The site on 2-amino-4-hydroxy-6-hydroxymethyldihydropteridine pyrophosphokinase, a folate-pathway enzyme from Gammaproteobacteria, posed a problem of mixed chemistry. One helix presented small hydrophobic side chains among glutamines and arginines, with more polar and charged groups nearby. A binder had to cover the nonpolar surface while leaving those groups either a partner or access to water.

Target sequence: MGLGSNLGDPVRQLVQAQAALAARDDLDLVRCSSLYRTPPMGPPGQPEYVNAVAMLRTHLAPEALLDRLQAIERRQGRVRSGPRWGPRTLDLDVLLYGRHRIHTPRLEVPHPGIASRAFVLVPLAELAPELDVPGLGRVSVLLARVDTSGIVRISP

Starting design, an 88-residue minibinder: MTDEEYARRYPKRVATLYRIIRIYRRDMLAEDRAAGASPEELEAAAREYAEFGEQVRREEFEYENEAHEEELRERREARRARRTGRGR

Structure prediction before any mutation:
Amino acid sequence: MGLGSNLGDPVRQLVQAQAALAARDDLDLVRCSSLYRTPPMGPPGQPEYVNAVAMLRTHLAPEALLDRLQAIERRQGRVRSGPRWGPRTLDLDVLLYGRHRIHTPRLEVPHPGIASRAFVLVPLAELAPELDVPGLGRVSVLLARVDTSGIVRISP
Amino acid sequence: MTDEEYARRYPKRVATLYRIIRIYRRDMLAEDRAAGASPEELEAAAREYAEFGEQVRREEFEYENEAHEEELRERREARRARRTGRGR
Repeated sequence: MGLGSNLGDPVRQLVQAQAALAARDDLDLVRCSSLYRTPPMGPPGQPEYVNAVAMLRTHLAPEALLDRLQAIERRQGRVRSGPRWGPRTLDLDVLLYGRHRIHTPRLEVPHPGIASRAFVLVPLAELAPELDVPGLGRVSVLLARVDTSGIVRISP
Repeated sequence: MTDEEYARRYPKRVATLYRIIRIYRRDMLAEDRAAGASPEELEAAAREYAEFGEQVRREEFEYENEAHEEELRERREARRARRTGRGR
């Protein structure tokens, strides 16, 4: 799964999210990538993002997993509505769910941005460079095709 | 439930939580050092990161207690609804 934030203290938002994932008895937080500082996409003037990827083990169905992730997002983000655009307190995304392809109104797996977003591919390649993304190929190959300028691993 | 009871009941969760906090503190200090922080700045940052780590620990212990209490409340409400349904 993917984690991202560019609001408040983004590093602290991701650390809190990792702690929340680790506290659940229906999720096993197997591995987390390093945190990465990444350039913002979209409108100018947004703060930099912090991104990471986590590997979970779970028996939850994909939509139940999504419910758990959204509950964590609400827990950390509900209080700060902010201006009408842009900064995100916390995003938790399902990138992959085993080898499945999923297309429901709530969930698309593999995540539609996985092949083109360096802020997903860089931390994903740290954990699983040889992972085959169904329909898209190996993570290491996808990473080689994107521009990773400005992405900096915290604690090189 | 007390923090000590929580740690005894869920040792894997607590171990993982402390690992997450330890990595955060280590990585942030390393980043500050790479940016040229003075010894005094590093010491102040270390205290700040430790304080945040304790906040994260406390919030997760409190969240688990709230979830447990909510579950007990829901069970009482379900039992009350069943008694009311039978009394109709």

All structures and effects on binding described here were computed, and none was measured at the bench. Each trial made one edit to the working design, meaning the best binder up to that point.

In trial 1, the A67->V edit left the binder's predicted affinity about where it was. Neither alanine nor valine at this helix 3 position made a lasting contact with the target, and A67 stayed.

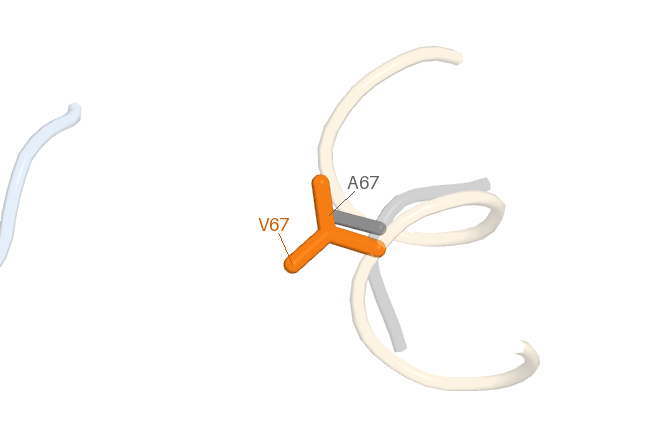
A67->V, with the old side chain gray and the new one orange; target residues, blue in the close-ups, were too distant to draw here. The close-ups each come from a single predicted structure, whose polar contacts are dashed; the text goes by what most predictions agree on, which may be fewer bonds.

In trial 2, the modelled interaction of the F52->R variant lost much of its strength against the working design. F52, on helix 3, had rested against target R12, V15 and Q16, whereas the variant could not be placed reliably. Arginine presumably gave up a flat hydrophobic cover and brought a positive charge beside target R12. F52 was retained.

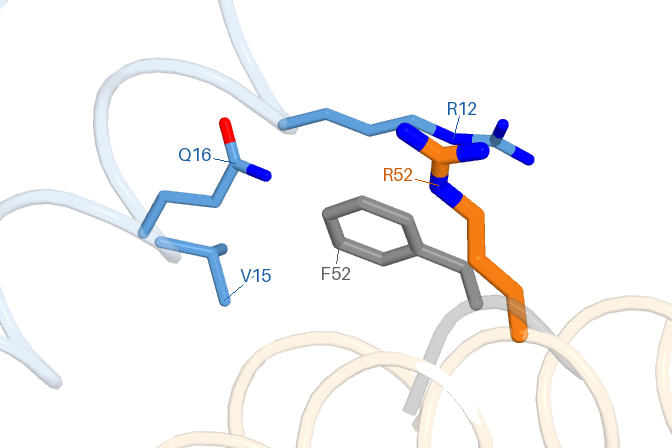
F52->R laid onto the earlier design's pose, with target R12, V15 and Q16.

In trial 3, the I23->R variant was predicted to bind the target better. Isoleucine at this helix 2 position had no regular partner. Arginine hydrogen-bonded to the backbone of target C32 and to target S34, and formed a salt bridge with target E126. A polar side chain seemed to suit this polar patch better than a hydrophobic one, and the edit entered the working design.

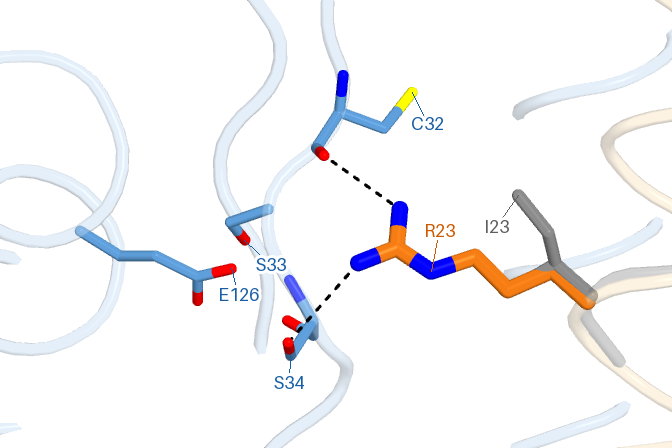
I23->R with target C32, S33, S34 and E126.

For the E60->F variant in trial 4, binding was expected to be stronger than the working design's. On helix 3, E60 had touched target A19 and paired with target R75, while phenylalanine lay over target A22 and A23. The binder shifted: its Y63 gained a hydrogen bond to target R24, and its E66 took up a salt bridge with R75. Binder R13 lost its packing and backbone hydrogen bond at target A23 and settled against target D25, and binder L17 left A19. Covering the alanine methyl groups with a ring plausibly helped, although the rearrangement may also have contributed. The edit was carried forward.

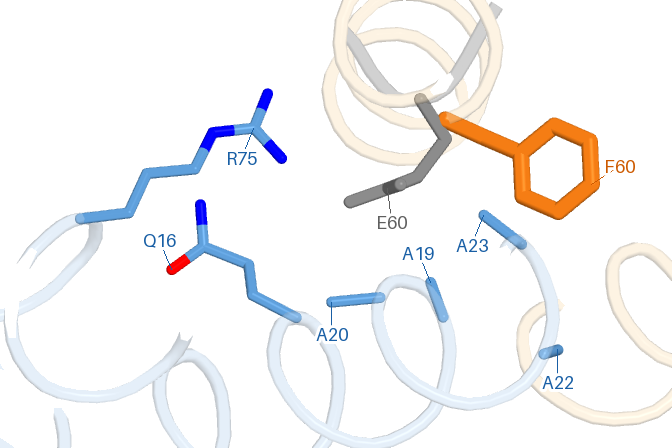
E60->F with target A19, A22, A23 and R75.

Trial 5 flagged I20->L as far looser than the working design in the prediction. I20, on helix 2, had packed against target Q18, and with leucine no dependable binding arrangement emerged. As the two side chains are isomers, the loss suggested that the position of the branch mattered. I20 stayed.

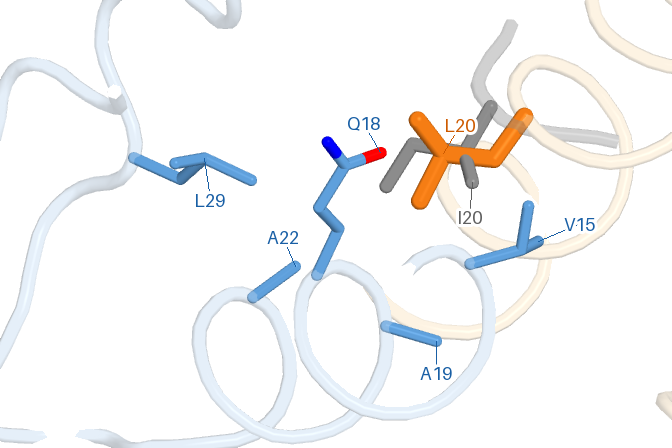
I20->L with target V15, Q18, A19, A22 and L29.

In trial 6, A67->V, now made alongside R23 and F60, did not appreciably alter computed affinity. Alanine had no consistent contact, while valine reached target R24. That extra touch apparently added little, and the edit was not kept.

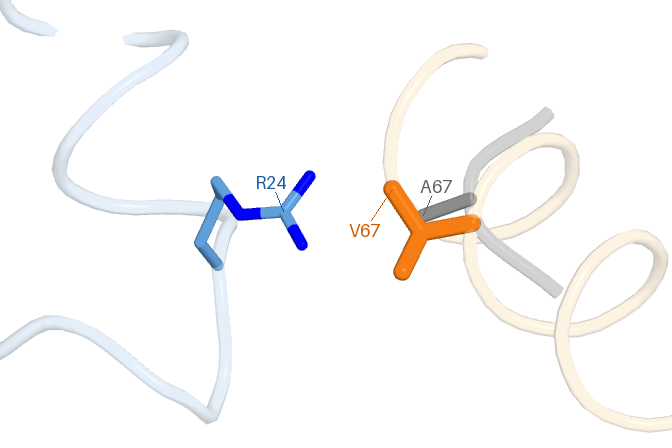
A67->V beside target R24.

In trial 7, the predicted interaction of the I20->V variant weakened greatly. The contact of I20 with target Q18 gave way to an uncertain placement of the whole binder. Valine keeps isoleucine's branching but is a carbon shorter, so reach probably mattered too. The edit was dropped.

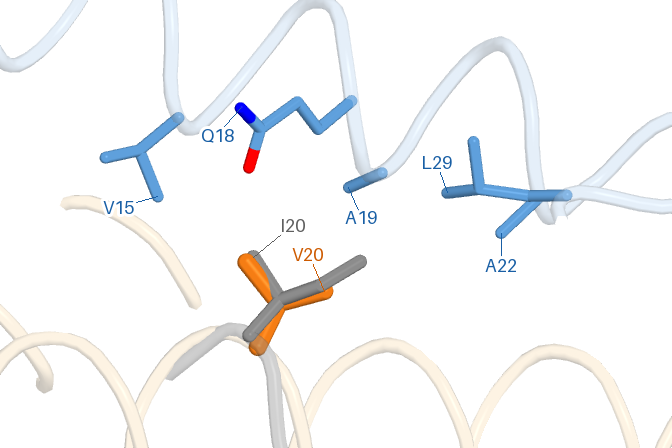
I20->V with target V15, Q18, A19, A22 and L29.

In trial 8, the Y24->L variant was modelled as binding far worse. Y24, on helix 2, had covered target V11 and V15 and hydrogen-bonded to target R12. The variant had no well-defined position, perhaps because leucine supplied neither the broad ring nor the hydroxyl. Y24 remained.

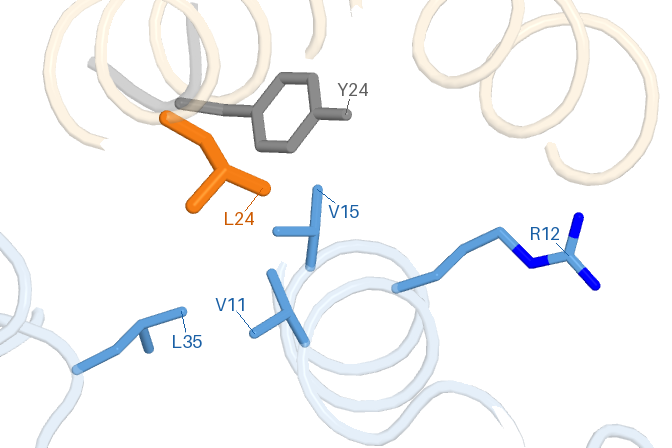
Y24->L with target V11, R12, V15 and L35.

For I20->E in trial 9, expected binding was much weaker than the working design's. Isoleucine's packing on target Q18 had no trustworthy counterpart in the variant. A carboxylate was probably costly to strip of water in a spot that suited a hydrocarbon, and the edit was set aside.

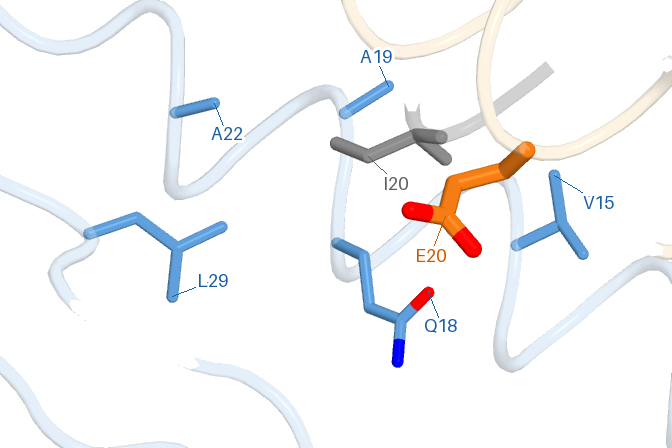
I20->E with target V15, Q18, A19, A22 and L29.

Trial 10 flagged I20->H, with a much looser predicted hold on the target. No convincing complex formed in the model. A flat, polar imidazole likely could not fit where isoleucine had met target Q18, and the working design was unchanged.

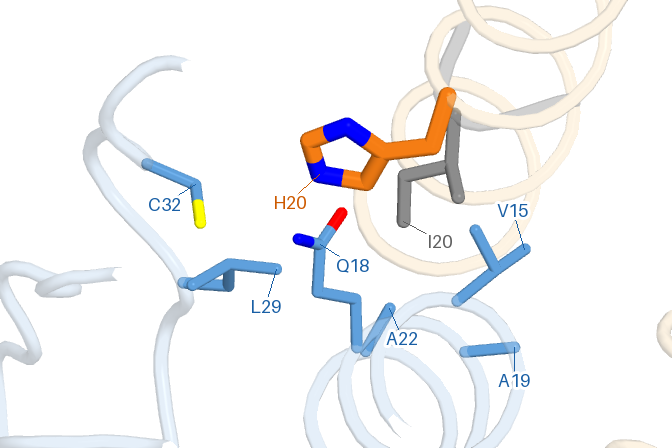
I20->H laid onto the earlier design's pose, with target V15, Q18, A19, A22, L29 and C32.

In trial 11, the Y24->F edit sharply decreased predicted affinity. Phenylalanine kept the ring that had lain on target V11 and V15, yet the binder's placement became unreliable. Only the hydroxyl had been removed, which pointed to its hydrogen bond with target R12, a bond leucine could not make either. Tyrosine was kept.

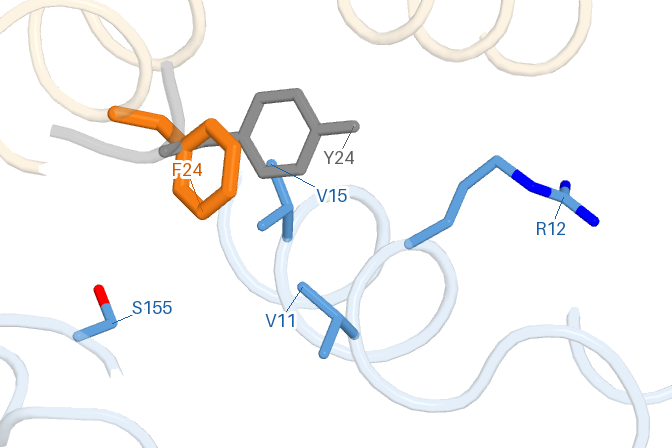
Y24->F with target V11, R12, V15 and S155.

In trial 12, the computed interaction of the V56->Y variant lost a great deal of strength. V56, on helix 3, had only grazed target V15, Q16 and A19, and with tyrosine the binder found no clear seat. The gap probably had no room for a large ring, so V56 stayed.

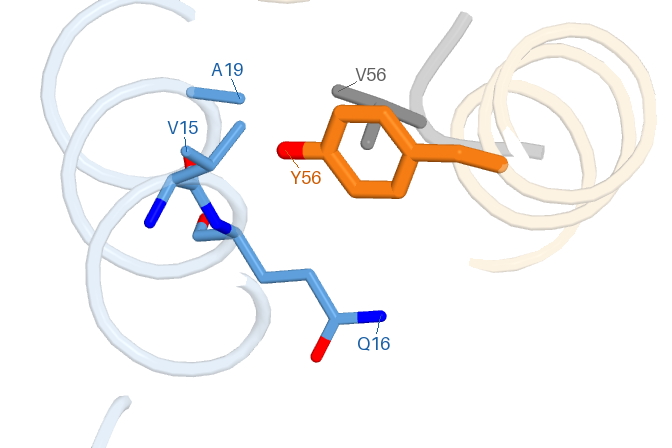
V56->Y with target V15, Q16 and A19.

In trial 13, the M28->G variant was predicted to bind worse. Methionine on helix 2 had leaned on target V11, whereas glycine held no contact. The binder moved, bringing its Y24 against target R12 and its D27 against target I154. These gains evidently did not offset the missing side chain, and glycine may also have loosened the helix. M28 was retained.

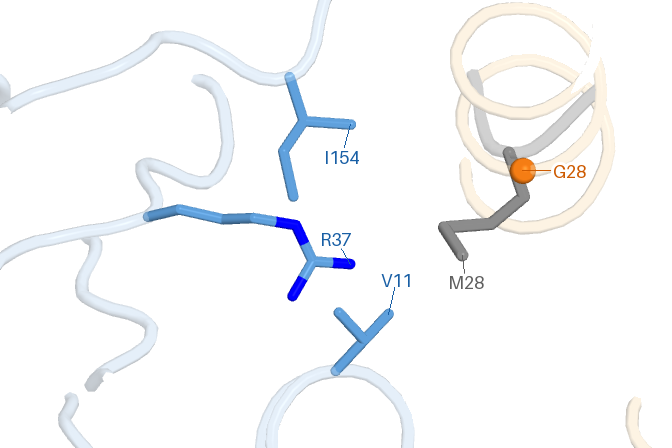
M28->G with target V11, R37 and I154.

For I20->A in trial 14, binding was expected to fall far below the working design's. The variant could not be positioned with confidence, and a methyl group was probably too short to replace isoleucine against target Q18, consistent with the valine result. The edit was discarded.

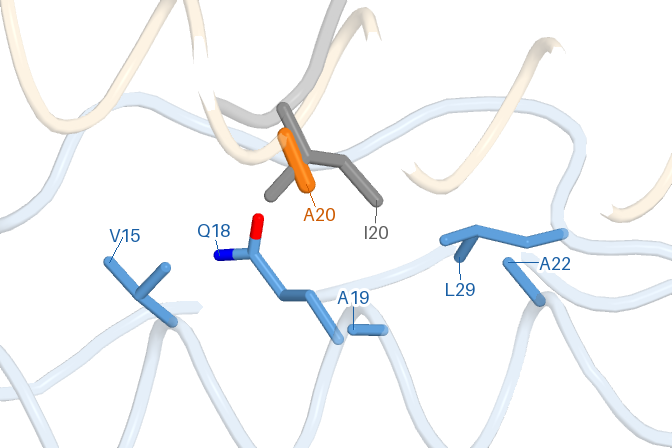
I20->A laid onto the earlier design's pose, with target V15, Q18, A19, A22 and L29.

Trial 15 flagged F52->H as far looser in the model. Phenylalanine had spanned target R12, V15 and Q16, while histidine left the binding geometry unresolved. Taken with the arginine result, this suggested a need for a hydrophobic face that a smaller, polar ring could not meet. F52 stayed.

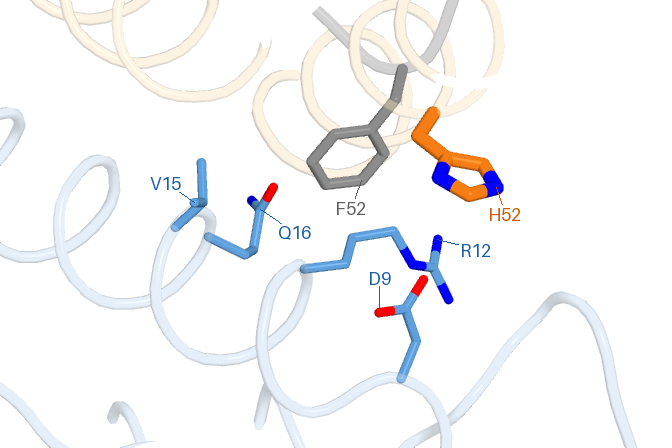
F52->H with target D9, R12, V15 and Q16.

In trial 16, the R57->L edit greatly lowered computed affinity. R57, on helix 3, had no persistent partner on the target, yet the variant yielded no credible complex. The contacts did not explain this, though the arginine may have supported the binder's own fold. It was kept.

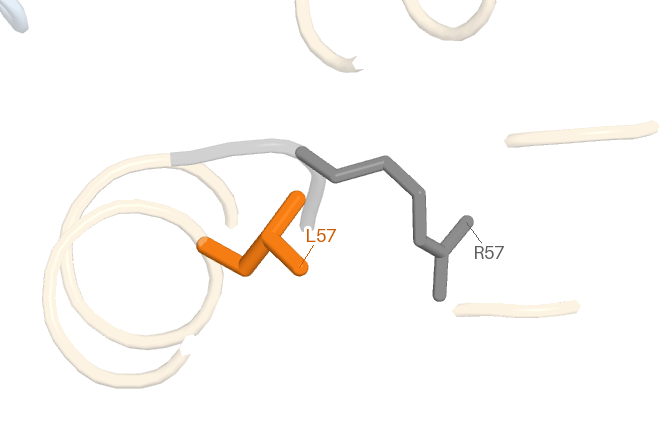
R57->L, with no target residue near enough to draw.

In trial 17, the modelled interaction of the R23->N variant kept roughly the strength of the working design. Asparagine lost the hydrogen bonds to target C32 and S34 and the salt bridge to target E126, and made nothing lasting in their place. The gain in trial 3 may therefore have owed more to replacing isoleucine with a polar residue than to those particular bonds. R23 remained.

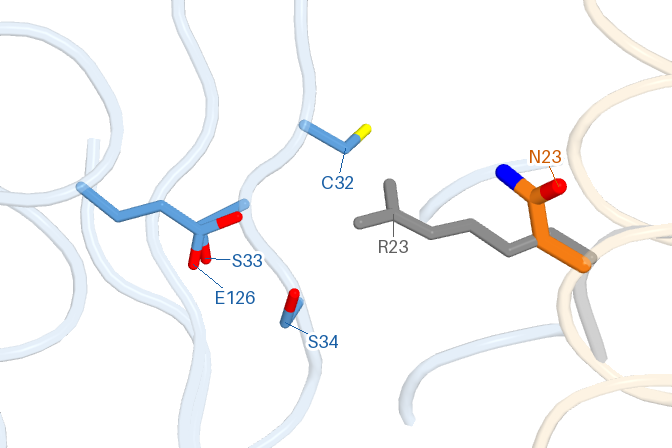
R23->N with target C32, S33, S34 and E126.

In trial 18, the E64->A variant was predicted to bind better. Both side chains at this helix 3 position only brushed target A23. Elsewhere, binder Y63 gained packing against target I72, and binder E31 lost its packing against target I154. The local contact did not account for the gain, but a small, uncharged, helix-favoring residue may have let helix 3 settle more comfortably. The edit was adopted.

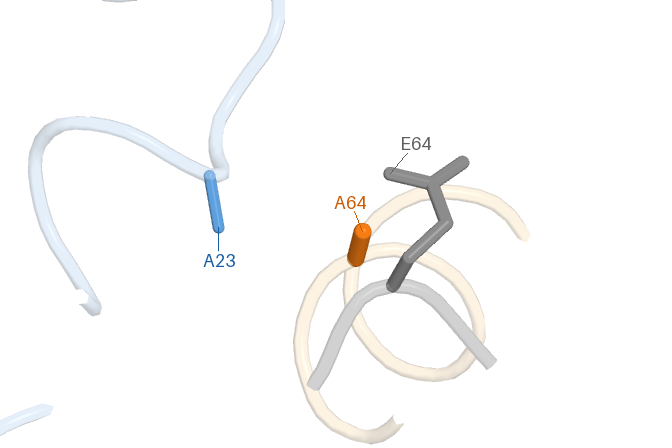
E64->A beside target A23.

The best design overall was I23->R + E60->F + E64->A. It was predicted to bind far better than the start, with a confidently modelled interface.

Final sequence: MTDEEYARRYPKRVATLYRIIRRYRRDMLAEDRAAGASPEELEAAAREYAEFGEQVRREFFEYANEAHEEELRERREARRARRTGRGR

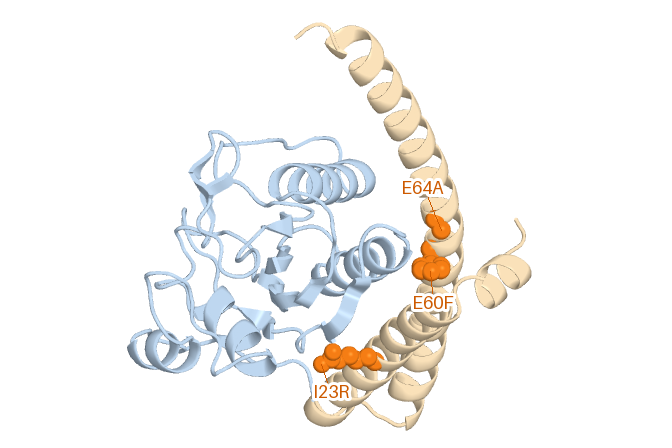
The whole final complex, with the target pale blue, the binder pale orange and the side chains that differ from the start as orange spheres.

The predictions favored a binder that met the target's V11 to A23 helix with closely fitted side chains. Binder position 20 needed isoleucine against target Q18, position 24 a tyrosine to cover target V11 and V15 and bond to R12, and position 52 a phenylalanine across target R12, V15 and Q16. Methionine was preferred to glycine at binder position 28, and phenylalanine to glutamate at 60, over target A22 and A23. Around this core, the models favored a polar residue at binder position 23, either arginine or asparagine, and alanine over glutamate at 64, while 67 accepted alanine or valine. In the final model, binder Y63 lay against target A20, R24, I72 and R75, and binder E31, E48, E66, E70 and E74 paired with target R37, R12, R75, R24 and R68, respectively, though no trial tested those binder positions. The predictions argued against reshaping or shrinking binder I20, putting polar or charged groups at 20 or 52, removing the hydroxyl at 24, placing a bulky ring at 56, and replacing R57 with leucine.